Side-chain changes in a nanobody designed against an SCP2 domain

The target is an SCP2 domain-containing protein from Rugosimonospora.

Target sequence: MPDPTVELFDRLARRGHDPFLEQVRGTVRFDLATDAEILYWSVTIDRGNVRVSRDEGDADCIVHTTKARFDRVATGSANAMAMLLRAEMIVHGDVQLLVMLERLLPGPPGARGPQLALGLR

Starting nanobody, numbered sequentially along the chain: EVQLQASGGGFVQPGGSLRLSCAASGADSKRLISGWFRQAPGKEREFVSAIFFVLMSQHYYADSVKGRFTISRDNSKNTVYLQMNSLRAEDTATYYCAWQWGKDKYDSGNYWGQGTQVTVSS

All structures and binding outcomes here are computed predictions, not laboratory measurements.

The first candidate is V54P. In the starting design, our baseline, Val54 of the binder's CDR2 rests against the target's helical residues Val95 and Gln96. Once the change is made, the predicted interaction is weakened, so valine stays. The variant cannot be placed on the target with confidence. Proline restricts the backbone and has no amide hydrogen, which may disturb the shape of this loop.

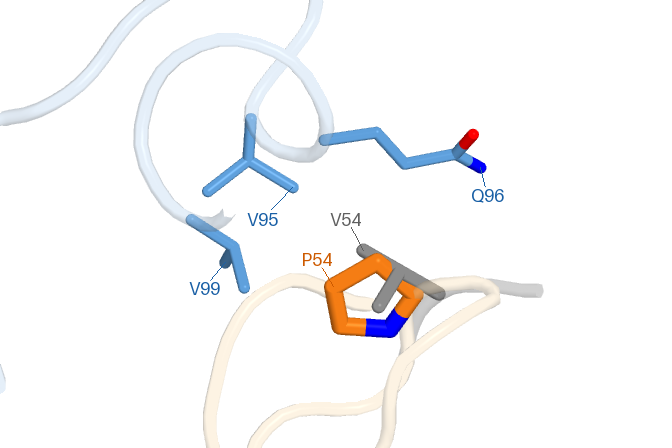
V54P near the target's Val95, Gln96 and Val99, with the old side chain gray, the new one orange and target residues blue. These views use one predicted model apiece and draw its polar contacts as dashes; the text follows the consensus of the predictions, so the two can differ.

Next comes S57V, also in CDR2, where the binder's serine makes no consistent contact with the target. This probably leaves the binder holding less tightly, and it is dropped. No reliable bound structure emerges, and no lost serine contact explains the result. The loop itself may prefer a small, polar residue here.

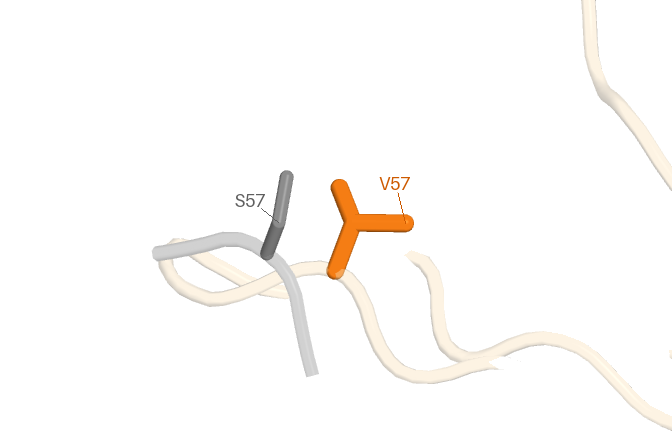
S57V, with no target residue near enough to draw.

S34T alters a CDR1 serine that only grazes the target's Leu85. Built from the baseline, this variant is predicted to be the weaker binder and is set aside. Its position on the target is uncertain. Threonine keeps the hydroxyl but adds a methyl branch, for which there may be too little room.

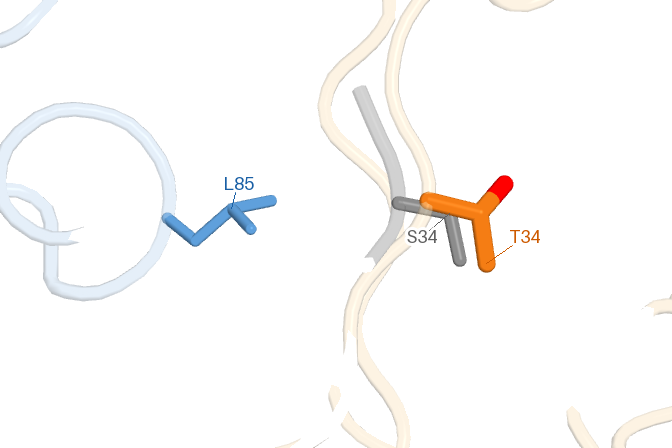
S34T beside the target's Leu85.

In L32P, the residue replaced is a CDR1 leucine lying against the target's Val95. With this change the modelled interaction is severely undermined, and leucine is retained. The prediction settles on no trustworthy arrangement. Proline is also nonpolar, so its constraint on the CDR1 backbone is a plausible cause.

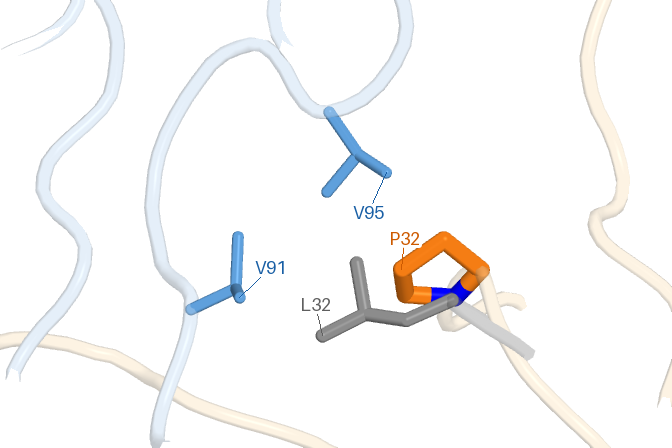
L32P with the target's Val91 and Val95.

A98G removes the methyl group of an alanine at the base of CDR3, which lightly touches the target's Leu85. The binder is expected to hold far less tightly, so alanine stays. There is no dependable complex to inspect. So light a contact hardly accounts for the loss; glycine may also loosen the backbone that supports CDR3.

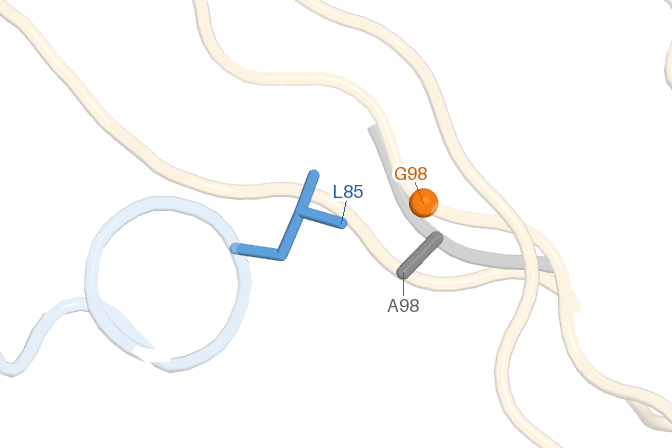
A98G next to the target's Leu85.

L55V concerns a CDR2 leucine whose backbone forms a hydrogen bond with the target's Gln96. The variant is predicted to be neither stronger nor weaker, and the baseline stands. Val55 makes the same bond. A contact made through the backbone can survive a change of side chain, which likely explains the tolerance.

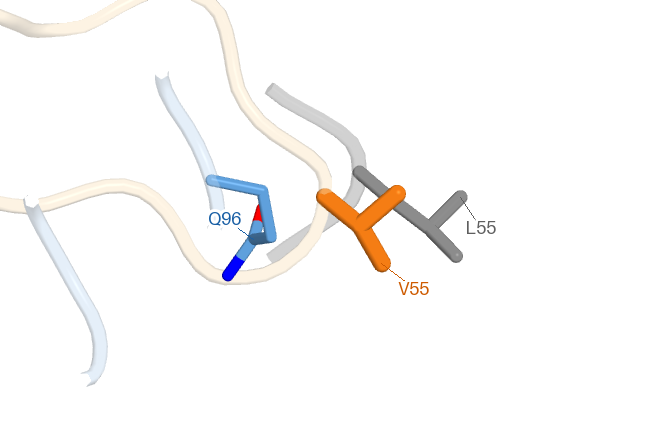
L55V and the target's Gln96.

Q100T shortens a CDR3 glutamine that hydrogen-bonds to the backbone of the target's Leu84. After this change the computed interaction is weaker, and glutamine is kept. No convincing placement is found. Threonine is still polar, but it probably cannot reach the backbone group that the longer glutamine meets.

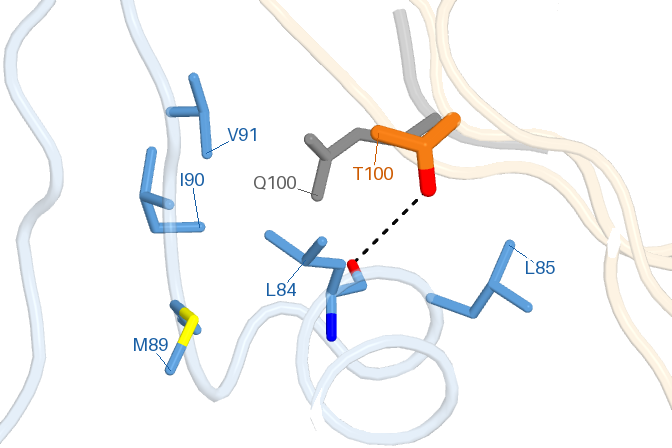
Q100T among the target's Leu84, Leu85, Met89, Ile90 and Val91.

S57L returns to the CDR2 serine that has no regular partner on the target. It probably leaves the binder attached less tightly and is not adopted. Again the bound arrangement is unresolved. Both valine and leucine fare worse than serine, suggesting that added hydrophobic bulk does not suit this part of the loop.

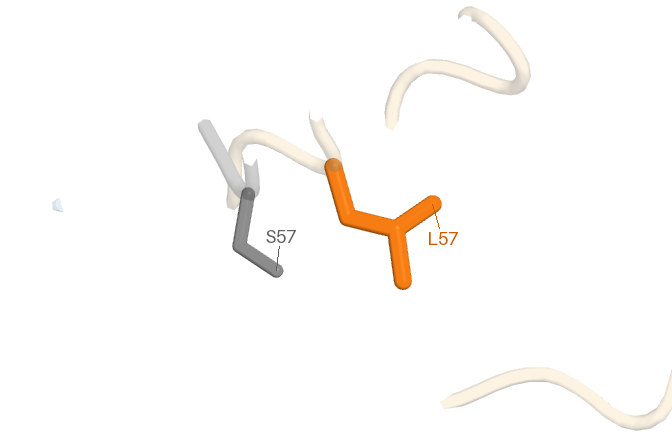
S57L, with no target residues in drawing range.

D107R reverses the charge of a CDR3 aspartate that has no lasting contact with the target. This variant is predicted to be the stronger binder and becomes the baseline. Arg107 only brushes the target's Ile90. Elsewhere, the binder's Gln100 gains a hydrogen bond to the backbone of the target's Met89, while the binder's Met56 loses its packing on the target's Met100. Arginine forms no salt bridge with the target, so the benefit may come indirectly, from a slightly different seating of CDR3.

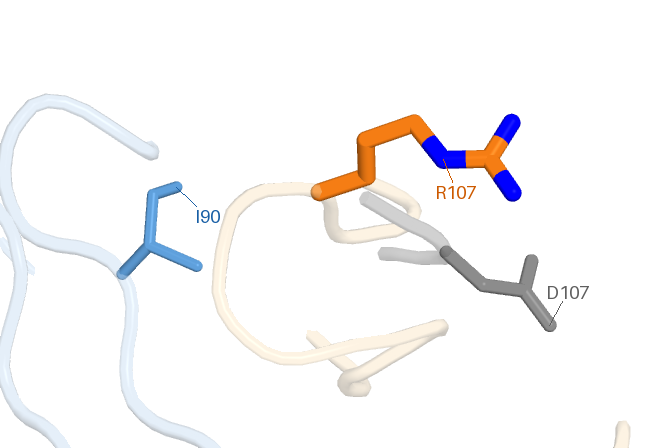
D107R near the target's Ile90, with the old binder laid onto the new pose.

G102Q puts a side chain on a CDR3 glycine that makes only glancing contact with the target's Val91. Once it is made, the predicted interaction is strengthened, and the change joins D107R in the baseline. Gln102 lies against the target's Gly93 and hydrogen-bonds to its backbone, and the binder's Val54 now also reaches the target's Val99. Gly93 has no side chain to shield its backbone, which likely makes it an accessible partner for the glutamine amide.

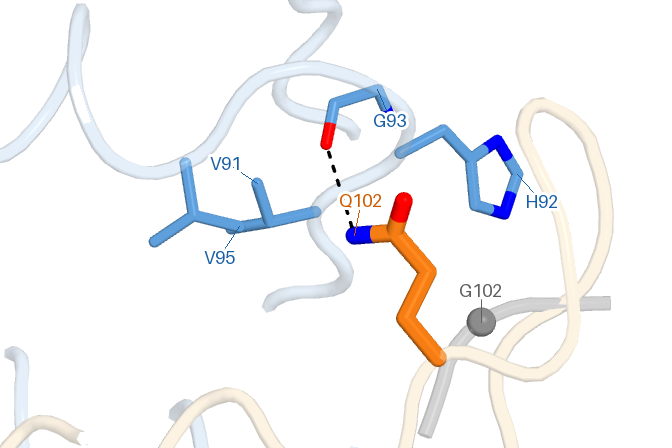
G102Q with the target's Val91, His92, Gly93 and Val95.

L32V revisits the CDR1 leucine that packs against the target's Val95. The binder is now expected to hold more tightly, and this change is carried forward too. Val32 has the same partner, so the contacts alone do not explain the gain. A shorter hydrophobic side chain may fit more comfortably, without the backbone constraint of proline.

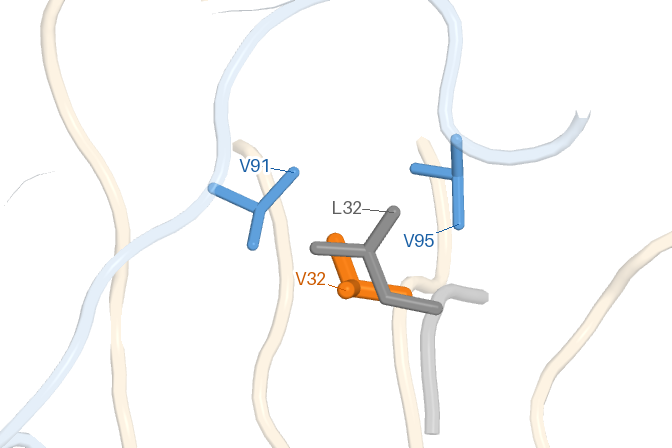
L32V beside the target's Val91 and Val95.

N110S shortens a CDR3 asparagine that hydrogen-bonds to the backbone of the target's Leu84 and Leu85 and rests on its Ala87. In the prediction this variant binds about as well as the baseline, which keeps asparagine. Ser110 merely skims the target's Leu85, Arg86 and Ala87. The binder's Arg45 loses its backbone hydrogen bond to Arg86, and its Ala98 loses the packing it had developed on Leu85, while its Phe47 gains contact with that leucine. The new packing may offset the losses, or these hydrogen bonds may contribute less than they appear to.

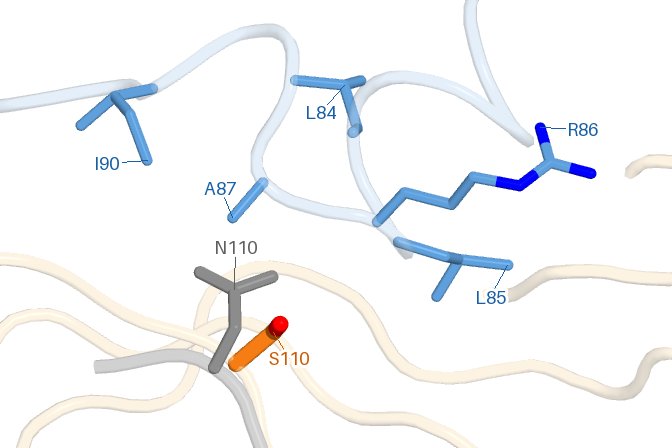
N110S with the target's Leu84, Leu85, Arg86, Ala87 and Ile90.

V54R places a long, charged side chain where the binder's valine now meets the target's Val95, Gln96 and Val99. With arginine in place, the modelled interaction is undermined, so valine remains. Arg54 keeps only the Val95 contact, and the binder's Leu55 loses its backbone bond to Gln96. A new bond from the binder's Gln102 to the backbone of the target's Val91 apparently does not compensate. Taken with V54P, this suggests that the site needs a compact nonpolar residue that leaves the loop's backbone undisturbed.

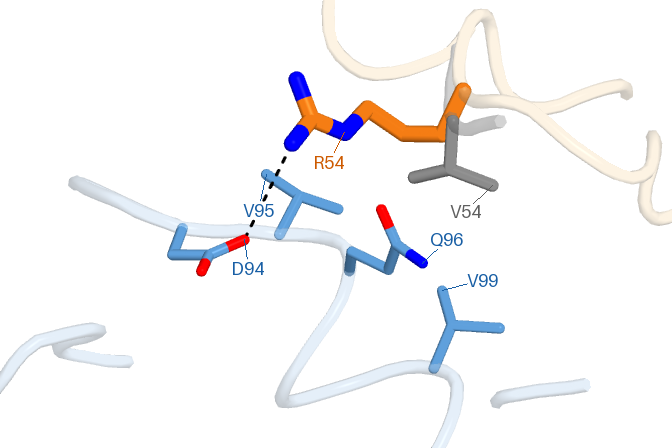
V54R near the target's Asp94, Val95, Gln96 and Val99.

Y106G removes a CDR3 tyrosine side chain at a position in marginal contact with the target's His92. It probably leaves the binder holding just as tightly and is not carried forward. The backbone hydrogen bond to His92 passes from the binder's Lys105 to Gly106, and the binder's Ser108 comes to rest on the target's Ile90. The loop seems able to rearrange and keep an equivalent grip without the ring.

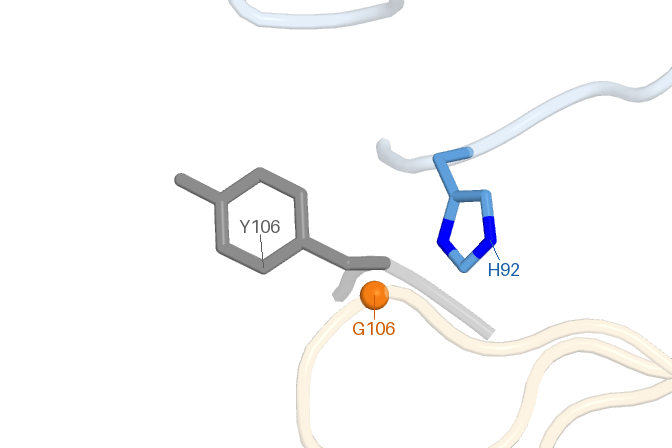
Y106G beside the target's His92.

F52V replaces a CDR2 phenylalanine that spans the target's Met81, Leu84, Val95 and Val99. This variant is predicted to be much the weaker binder, and phenylalanine is kept. Val52 reaches only Val99. The ring bridges hydrophobic residues from separate helical stretches, and valine is most likely too small to fill the space between them.

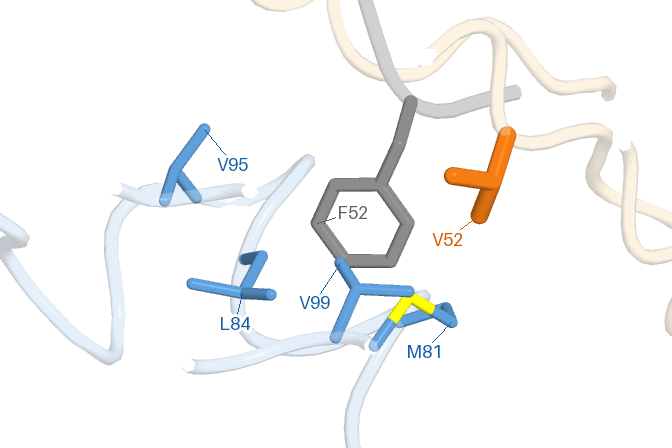
F52V among the target's Met81, Leu84, Val95 and Val99.

S34A removes the hydroxyl from the CDR1 serine at the edge of the target's Leu85. Once this is done, the predicted interaction is essentially preserved, and the baseline keeps serine. Ala34 touches Leu85 just as lightly. Since alanine is tolerated and threonine is not, small size appears to matter more than the hydroxyl.

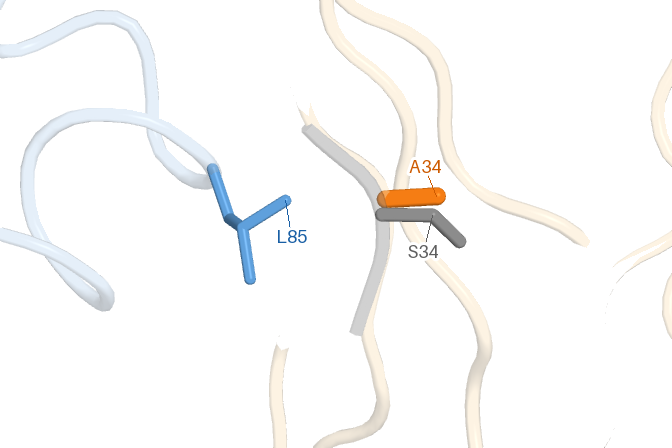
S34A next to the target's Leu85.

Y106F takes the hydroxyl off the CDR3 tyrosine that grazes the target's His92. The binder is expected to hold about as tightly as before, so tyrosine stays. Phe106 makes the same faint contact, and the binder's Gln58 gains a hydrogen bond to the target's Arg103 without evident benefit. As with glycine, the result suggests that this side chain contributes little.

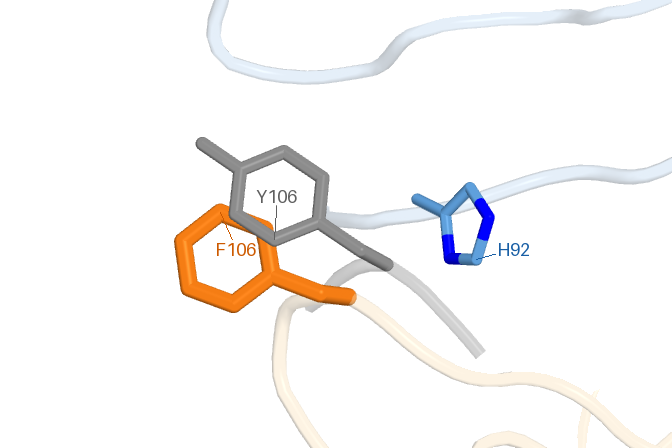
Y106F and the target's His92.

The best design overall is therefore L32V/G102Q/D107R. It is predicted to bind far better than the starting nanobody, although its modelled interface is only moderately certain.

Final sequence: EVQLQASGGGFVQPGGSLRLSCAASGADSKRVISGWFRQAPGKEREFVSAIFFVLMSQHYYADSVKGRFTISRDNSKNTVYLQMNSLRAEDTATYYCAWQWQKDKYRSGNYWGQGTQVTVSS

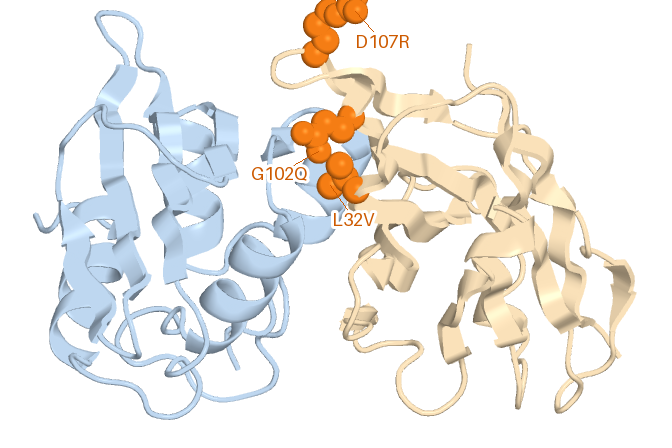
The final complex, with the target pale blue, the binder pale orange and side chains that differ from the start as orange spheres.

The predictions favor a binder that covers the target's hydrophobic helical surface at Met81, Leu84, Leu85, Val95 and Val99. On the binder, this calls for a large side chain such as phenylalanine at 52, compact valines at 32 and 54, and small residues near the target's Leu85: alanine at 98 and serine or alanine at 34. The binder's Ile33, Phe37, Phe47 and Tyr60 extend the packing, with Tyr60 also hydrogen-bonding to the target's Glu102, but changes there are untested.

Beside that surface, the predictions favor polar side chains long enough to reach exposed target backbone. In the final design, the binder's Gln100 bonds to the target's Leu84, Met89 and Val91, and its Gln102 bonds to the target's Gly93. Arginine is preferred to aspartate at binder position 107, while 55, 106 and 110 tolerate the substitutions tried. The changes to avoid are proline at 32 or 54, arginine at 54, threonine at 34, hydrophobic bulk at 57, glycine at 98, and shorter side chains at 52 or 100.